# Nanobody variants against molybdenum cofactor cytidylyltransferase

The target was molybdenum cofactor cytidylyltransferase, possibly a single domain of it.

Target sequence: MSADANIAVIVLAAGGSTRLGRPKQLVQFKGETLLEHTLKQVNMLGFQRKVLVLGSRHEEILGKIDVNGYQVVVNPDWQQGMASSIKLGLKAASAAEALDHALFLVSDQPFLERTNLIKLVHAQLTKNPKATYSKYGDNIGVPAIFSKEAFPLLMQLEGDEGAKKLIHLKDFDYGTEVFSKGGFDVDTEEDVRQLKQMDV

Starting nanobody, numbered sequentially along the chain: QVQLVETGGGLVQPGGSLKLSCAASGSITNPDYTGWYRQAPGKQRELVATMIGDNSTISEDSVKGRFTISRDNAKNTVYLQMNSLKPEDTAVYYCNALLGKPNIKAYWGQGTQVTVSS

This is the structural model for those sequences.
Amino acid sequence: MSADANIAVIVLAAGGSTRLGRPKQLVQFKGETLLEHTLKQVNMLGFQRKVLVLGSRHEEILGKIDVNGYQVVVNPDWQQGMASSIKLGLKAASAAEALDHALFLVSDQPFLERTNLIKLVHAQLTKNPKATYSKYGDNIGVPAIFSKEAFPLLMQLEGDEGAKKLIHLKDFDYGTEVFSKGGFDVDTEEDVRQLKQMDV
Amino acid sequence: QVQLVETGGGLVQPGGSLKLSCAASGSITNPDYTGWYRQAPGKQRELVATMIGDNSTISEDSVKGRFTISRDNAKNTVYLQMNSLKPEDTAVYYCNALLGKPNIKAYWGQGTQVTVSS
């Protein structure tokens, strides 16, 4: 038996890089930017829709990377917090056709690979929870995939709330899928220095 | 249409061996994920082994060292070699696959019965 599912991917890359002082999306690692790496890993799979949410310094980012295969949306409200980017991305992804699932991810996890996305999607399609989150150590977070039943809840997020907030709702059925290297994200010059040492 | 077909089940004595095959037909080639599950009567379906790319994992502790998963890309087939079989291994064994392209789609086989009995 088979399960057909319309799955959209939403890459959240709208945030400012105030602690780094330059766009973290453009940080180089292994010959490409962090954003290019993320877009490439997603492009290895046949998602129904691929949305890239930009905000801070979007013109500079678009001037330096190839975003072919993505619907680019620019969030003018990116300073209000993560929730505005999540909602804008979900609206854009669902505009033309109904979706069964939406996968959210960020560009500041340099060790994201196609295999992580495969495991996450497989878990979601097999167990059909409202969401499946990535687990790294004692934490859970992105990449995370949500069934359409969770879309109204995502649309209720506010401020700096991320999609992880939904786990605190009563009767919110969710699963996790291990992504051990997902706990490393790039936010500071120290993070960039640590990343460069791992490349060796 | 596109299907997964399990073969190789049957009746075997304790200590015996079986080799299960999961053959993909139609347009399924080189799935990004292949897994073997089993379901004993009255129990939930449980994951036994996975193949993701070239990486294999035996997921059930009670079968580690006894079961091996392998792949033949030319035949579009994934195998589960089951050695030192025990009565507790009695179950219907299911093949599961996920294609990542051109569209993401999951497939289940119909299952093959394995019975380990004196």
């Amino acid at each position: 038996m088979s399960a057909d599912a319309n799955i959209a991917v939403i890459v959240l890359a709208a945030g400012g890089s105030t602690r780094l002082g330059r766009p973290k999306q453009l940080v180089q690692f292994k010959g490409e930017t962090l954003l290019e790496h993320t877009l490439k890993q997603v492009n290895m799979l046949g998602f129904q829709r691929k949305v890239l949410v930009l905000g801070s310094r979007h013109e500079e980012i678009l001037g330096k990377i190839d975003v072919n295969g993505y619907q680019v949306v620019v969030n003018p409200d990116w300073q209000q917090g993560m929730a505005s980017s999540i909602k804008l991305g979900l609206k854009a992804a669902s505009a033309a056709e109904a979706l069964d699932h939406a996968l959210f991810l960020v560009s500041d996890q340099p060790f994201l690979e196609r295999t992580n996305l495969i495991k996450l999607v497989h878990a979601q399609l097999t167990k059909n929870p409202k969401a499946t989150y990535s687990k790294y150590g004692d934490n859970i977070g992105v990449p995370a995939i949500f069934s359409k039943e969770a879309f109204p809840l995502l649309m209720q997020l506010e401020g700096d709330e991320g999609a992880k907030k939904l786990i605190h709702l009563k009767d919110f059925d969710y699963g996790t899928e291990v992504f051990s290297k997902g706990g490393f994200d790039v936010d500071t010059e120290e993070d960039v220095r640590q990343l460069k040492q791992m490349d060796v | 249409q596109v299907q997964l077909v399990e073969t190789g089940g049957g009746l075997v004595q304790p200590g015996g061996s079986l080799k299960l095959s999961c053959a993909a037909s139609g347009s399924i080639t080189n799935p990004d994920y292949t897994g073997w599950y089993r379901q004993a009567p009255g129990k939930q379906r449980e994951l036994v082994a996975t193949m993701i790319g070239d990486n294999s994992t035996i997921s059930e502790d009670s079968v580690k060292g006894r079961f091996t998963i392998s792949r033949d890309n030319a035949k579009n087939t994934v195998y589960l070699q089951m050695n030192s079989l025990k009565p507790e291994d009695t179950a219907v064994y299911y093949c599961n696959a996920l294609l990542g392209k051109p569209n993401i789609k999951a497939y289940w086989g119909q299952g093959t019965q394995v019975t380990v009995s004196s």

All structures and outcomes below were computed, with each verdict resting on a predicted interface and none on a measurement.

1. A106N, in CDR3, was predicted to be beneficial and became the parent sequence. Alanine had offered only a backbone hydrogen bond to target A3. Asparagine kept that bond, packed against target L125 and hydrogen-bonded to T126. Reaching this helix probably outweighed the binder's loss of packing between its K105 and target S2 and A3.

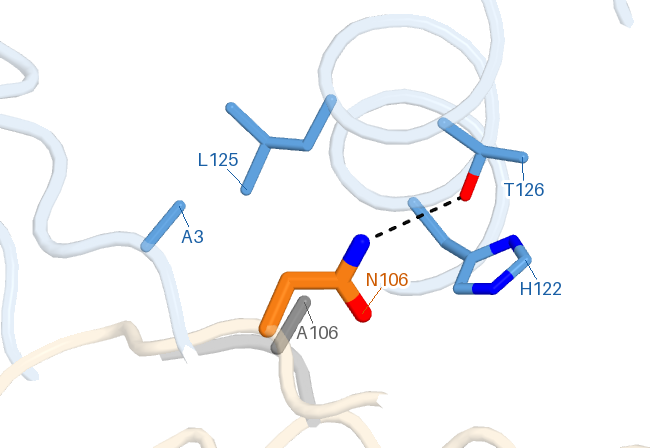
A106N beside target A3, H122, L125 and T126, with the old side chain gray, the new one orange and target residues blue. In every panel, a dashed line is a polar contact in that particular model; the text counts only contacts that most of the models share.

2. The CDR3 substitutions K101G, P102A and K105F together ranked far worse and were dropped. In the parent, K101 had rested on target M44 and L45, P102 had grazed G46, and K105 had formed a salt bridge with D4. The variant could not be placed reliably on the target, so its contacts offered no explanation.

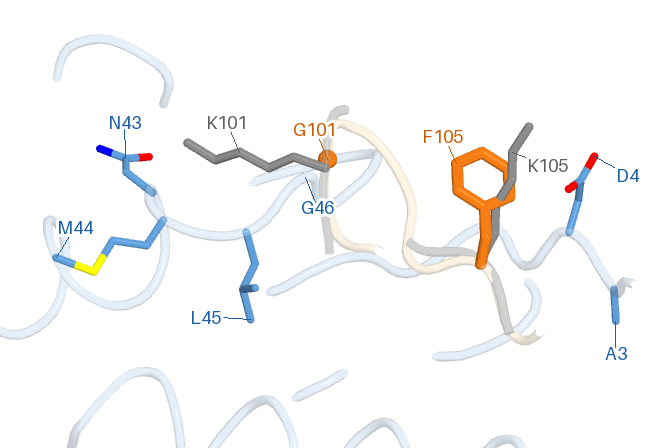
K101G and K105F, overlaid on the parent's pose, near target D4, M44 and L45.

3. I52L, in CDR2, was inferior by the score and was not kept. Isoleucine had packed against target T115 and K119, whereas leucine reached only K119, and binder N106 lost its hydrogen bond to target T126. The beta-branched shape of isoleucine may fit this helix face better.

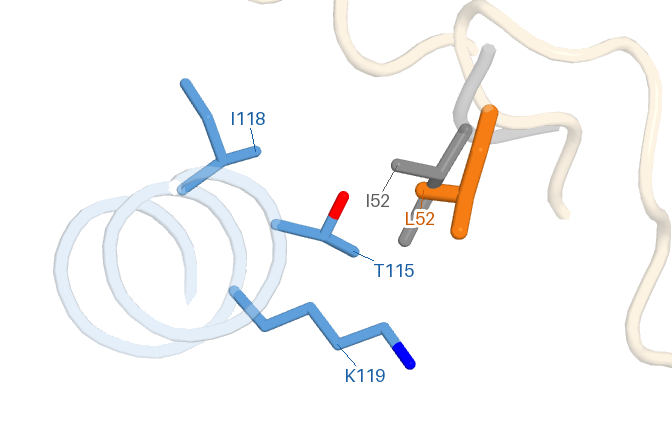
I52L with target T115, I118 and K119.

4. K101G alone was predicted to be strongly deleterious, leaving the parent unchanged. Glycine traded the lysine's packing on target M44 and L45 for a backbone hydrogen bond to L45. Binder I104 gained a backbone bond to target A5, but binder G100 lost its own to target G46. A second consecutive glycine may have loosened this part of CDR3.

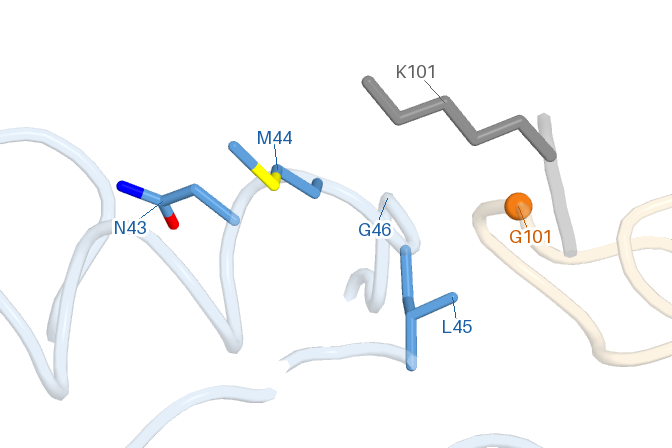
K101G beside target N43, M44, L45 and G46.

5. Y33S, in CDR1, ranked far worse and was discarded. The tyrosine had lain against target I118 and H122, and with serine no dependable complex was predicted. A small polar side chain probably could not cover that patch of helix.

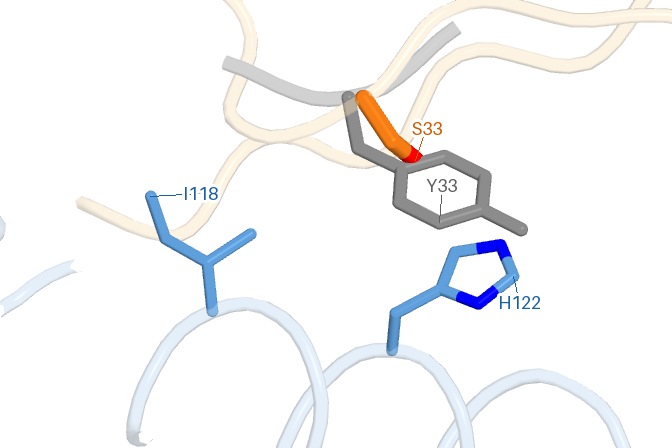
Y33S, overlaid on the parent's pose, with target I118 and H122.

6. Y107S, in CDR3, was predicted to be neutral, and the parent retained tyrosine. Packing against target S2 gave way to a hydrogen bond with the same residue, apparently an even exchange.

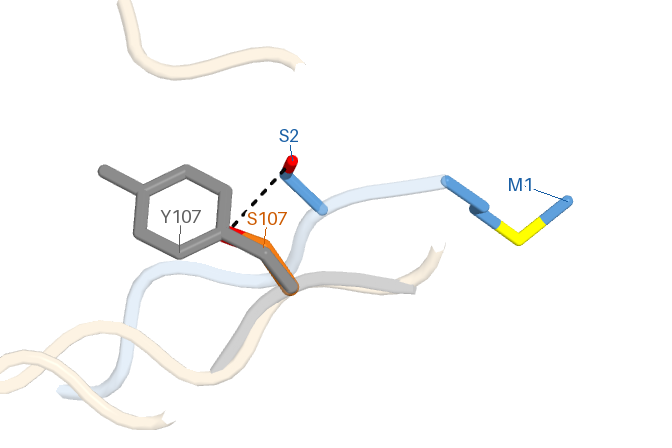
Y107S next to target M1 and S2.

7. Y33L, S56R and G100I, one in each CDR, were jointly superior by the score and formed the new parent sequence. L33 preserved the tyrosine's packing on target I118 and H122, and R56 brushed target E113 and T115, where serine had made no lasting contact. I100 kept the backbone bond to target G46 and added packing on L45, G46, F47, I118 and V121. Binder Y37 gained a hydrogen bond to target H122, while binder D32 lost its salt bridge to target R114 and binder K101 left target M44 and L45. Filling the hydrophobic patch at position 100 was a plausible source of the gain, though no substitution was isolated.

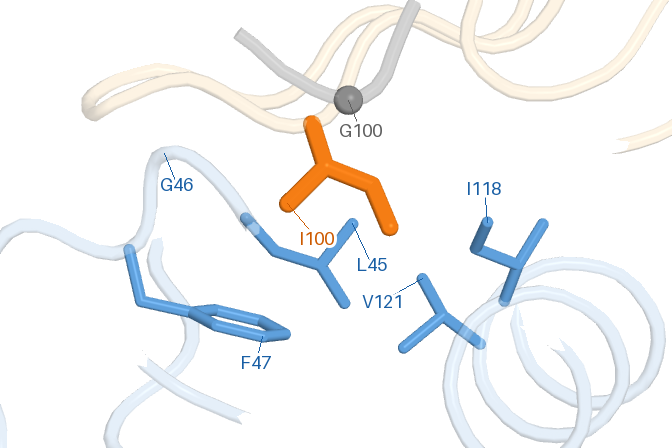
G100I among target L45, G46, F47, I118 and V121.

8. Combining L98Y and K105M in CDR3 was predicted to be strongly deleterious, so neither was adopted. L98 had packed on target V121 and H122, and K105 had paired with target D4. The variant had no convincing placement. Tyrosine may have been too bulky against the helix, but methionine also removed a charge, and the effects could not be separated.

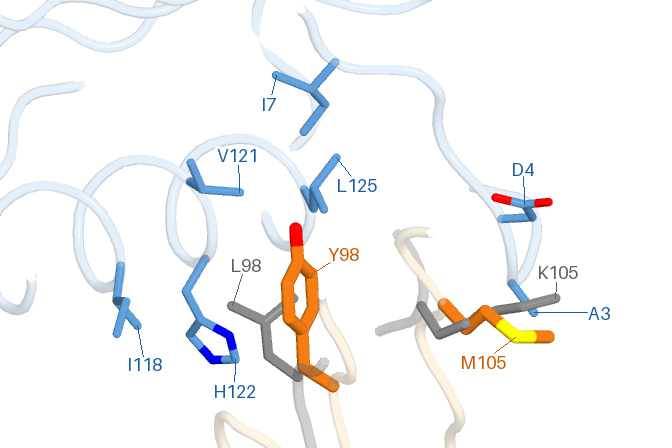
L98Y and K105M with target D4, V121 and H122.

9. A variant carrying I52F, L98D and K105Y ranked far worse and was set aside. It docked in a different pose. F52 touched target I118, K119 and H122, losing the isoleucine's contact with T115. D98 left target V121 and H122 for a hydrogen bond to T115 and a salt bridge with K119, while Y105 lost hold of target D4. A charge at the formerly hydrophobic position 98 may have encouraged the shift.

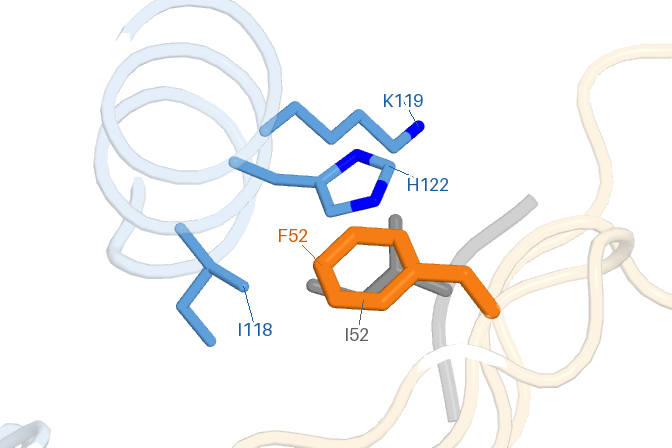
I52F with target I118, K119 and H122, the parent binder overlaid on the new pose.

10. L33P, K101T and N103L were markedly inferior by the score and went no further. P33 kept target I118 but lost H122, and binder N96 lost its hydrogen bond to that histidine. T101, like lysine, only skimmed target G46, while L103 extended the asparagine's packing from target D4 to A5 and N6. Binder N106 lost its backbone bond to target A3. The weaker hold on H122 and A3 may have outweighed gains such as the restored salt bridge from binder D32 to target R114.

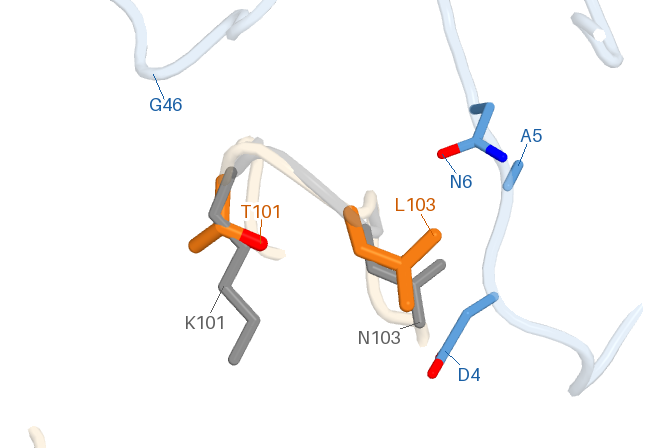
N103L and K101T beside target D4, A5, N6 and G46.

11. I104V with K105F, both in CDR3, ranked better, and this variant became the parent sequence. Valine retained the backbone bond to target A5 and the packing on I7 and F47, and also touched L125. Phenylalanine still packed on target D4 but gave up the salt bridge, which was therefore dispensable here. Framework residue W108 exchanged its backbone bond to target M1 for packing on M1 and a bond to S2. The gain could not be assigned to either substitution.

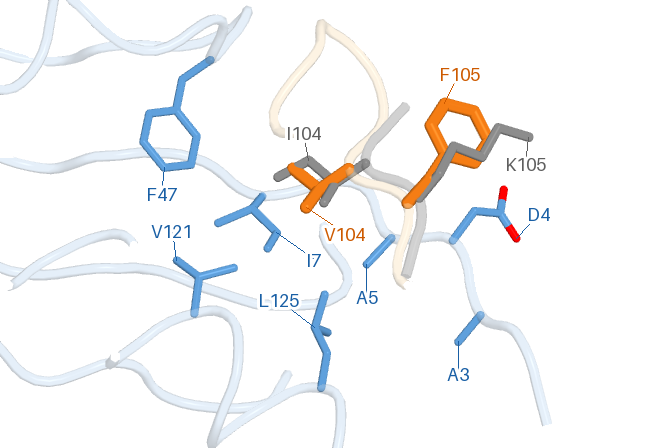
I104V and K105F with target D4, A5, I7, F47 and L125.

12. D32I in CDR1 and I58V in CDR2 were predicted to be strongly deleterious as a pair and were rejected. I32 packed on target I118 as aspartate had, while the shorter V58 nearly lost the contact with target K119. Binder L98 came away from target V121, and binder I100 lost both target I118 and its backbone bond to G46. These indirect losses may have accounted for the decline.

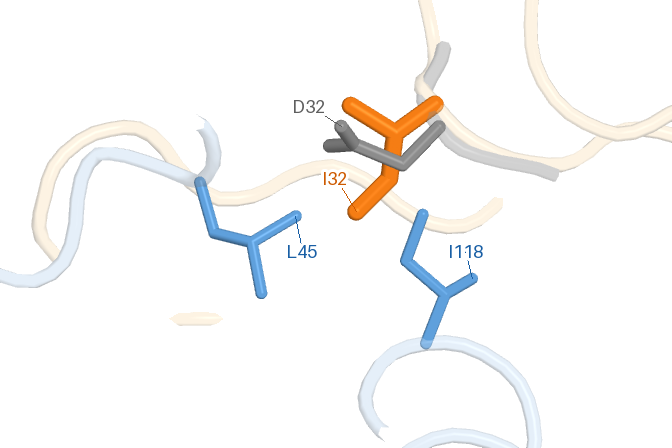
D32I near target L45 and I118.

13. With D32M and I100F, the design ranked far worse, and the parent stood. M32 added target L45 to the existing I118 contact. F100 packed on target L45, F47 and V121, but lacked the isoleucine's contact with I118 and its backbone bond to G46. The ring may have been too large for the loop to seat as before, although methionine could also have contributed.

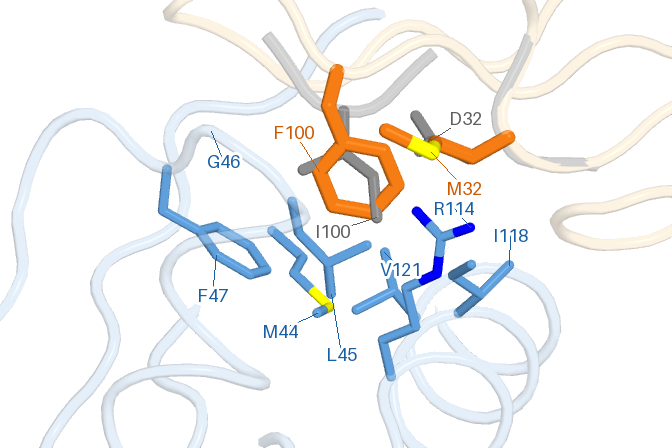
I100F and D32M with target L45, G46, F47, I118 and V121.

14. The CDR3 set N96L, K101G and V104S was inferior by the score and was not carried forward. L96 replaced a hydrogen bond to target H122 with packing, and G101 remained marginal, as the lysine now was. S104 kept the backbone bond to target A5 but lost I7, F47 and L125, a nonpolar cluster that serine was probably ill suited to fill. Binder I100 again lost its bond to target G46.

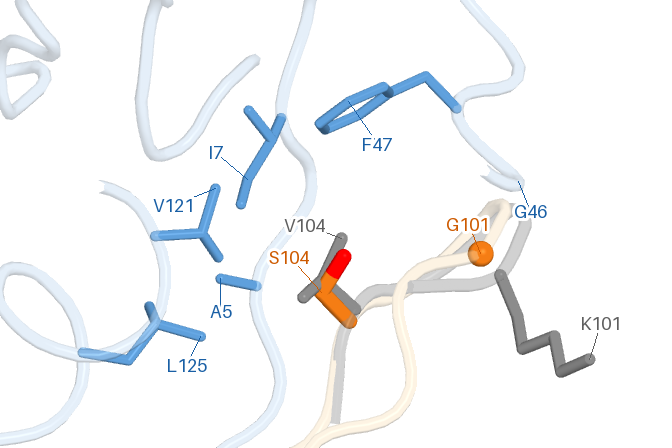
V104S and K101G with target A5, I7, G46, F47 and L125.

15. N96D, I100A and Y107V, all in CDR3, were predicted to be strongly deleterious and were abandoned. No trustworthy pose emerged. In the parent, N96 had hydrogen-bonded to target H122, I100 had covered L45, F47 and I118, and Y107 had hardly met S2. Shrinking I100 or charging position 96 seemed likelier causes than the change at 107.

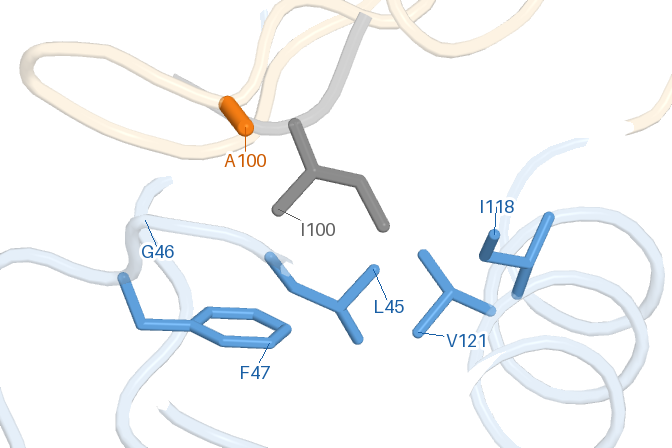
I100A facing target L45, G46, F47, I118 and V121.

16. T29A in CDR1 and N103R in CDR3 ranked about level with the parent, which was retained. Position 29 made no stable contact in either form. Where asparagine had only grazed target A5 and N6, arginine formed a salt bridge with D4 and a hydrogen bond to N6. The contacts did not explain why this brought no gain.

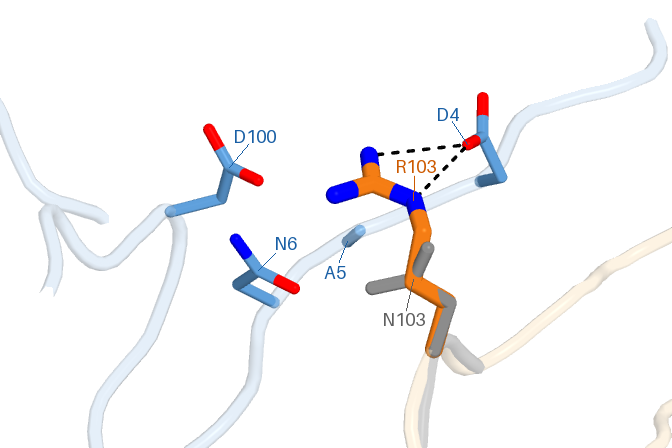
N103R with target D4, A5 and N6.

17. I52L, P102N and N106K were far inferior by the score and were not kept. L52 held target T115 but lost I118 and K119. In CDR3, N102 retained the proline's contact with target Q48 and formed a backbone bond to G46, while binder I100 lost its bonds and packing with target G46 and I118, respectively. K106 preserved the asparagine's contacts with target A3, L125 and T126. This suggested that the cost arose at positions 52 and 102.

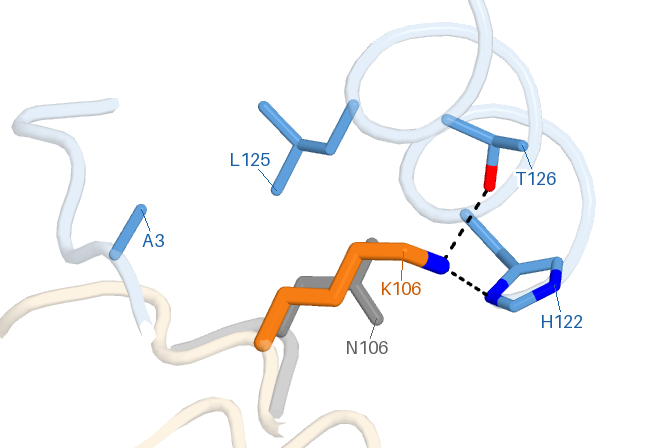
N106K beside target A3, H122, L125 and T126.

The best design was variant 11, carrying Y33L, S56R, G100I, I104V, K105F and A106N. It ranked far better than the starting nanobody and had a confidently predicted interface.

Final sequence: QVQLVETGGGLVQPGGSLKLSCAASGSITNPDLTGWYRQAPGKQRELVATMIGDNRTISEDSVKGRFTISRDNAKNTVYLQMNSLKPEDTAVYYCNALLIKPNVFNYWGQGTQVTVSS

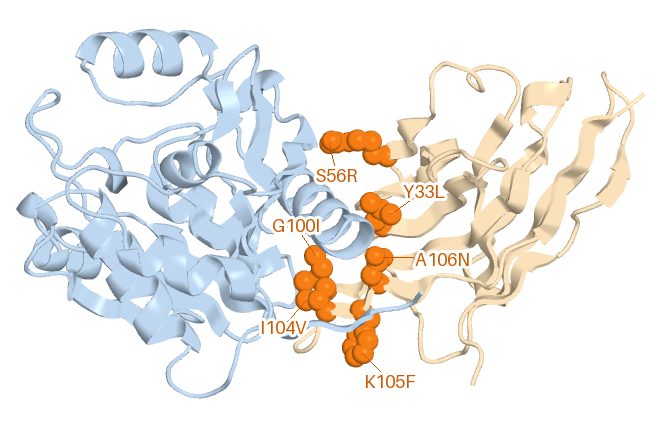
The final complex, with the target pale blue, the binder pale orange and side chains that differ from the start shown as orange spheres.

Overall, the predictions favored a binder that covered the target helix at I118, V121, H122 and L125 and laid CDR3 along the neighboring strand and loop. Medium-sized aliphatic side chains suited the core: binder I100 against target L45, F47 and I118, V104 against I7, F47 and L125, and L98 against V121 and H122. Position 33 favored a substantial side chain, leucine or tyrosine, on target I118 and H122, and position 52 favored isoleucine over leucine near target T115 and K119.

The favored polar anchors were binder N96 to target H122, binder N106 to target T126, and backbone bonds from binder 100, 104 and 106 to target G46, A5 and A3. Binder R56 also paired with target E113 in the final model. Positions 29, 103 and 107 appeared tolerant, and salt bridges to target D4 were optional.

The predictions argued against serine at binder position 33, glycine at 101, and changes that broke the backbone bond from position 100 to target G46. On evidence from combined substitutions only, they also disfavored proline at 33, tyrosine or aspartate at 98, alanine or phenylalanine at 100, serine at 104, and replacing D32 or N96.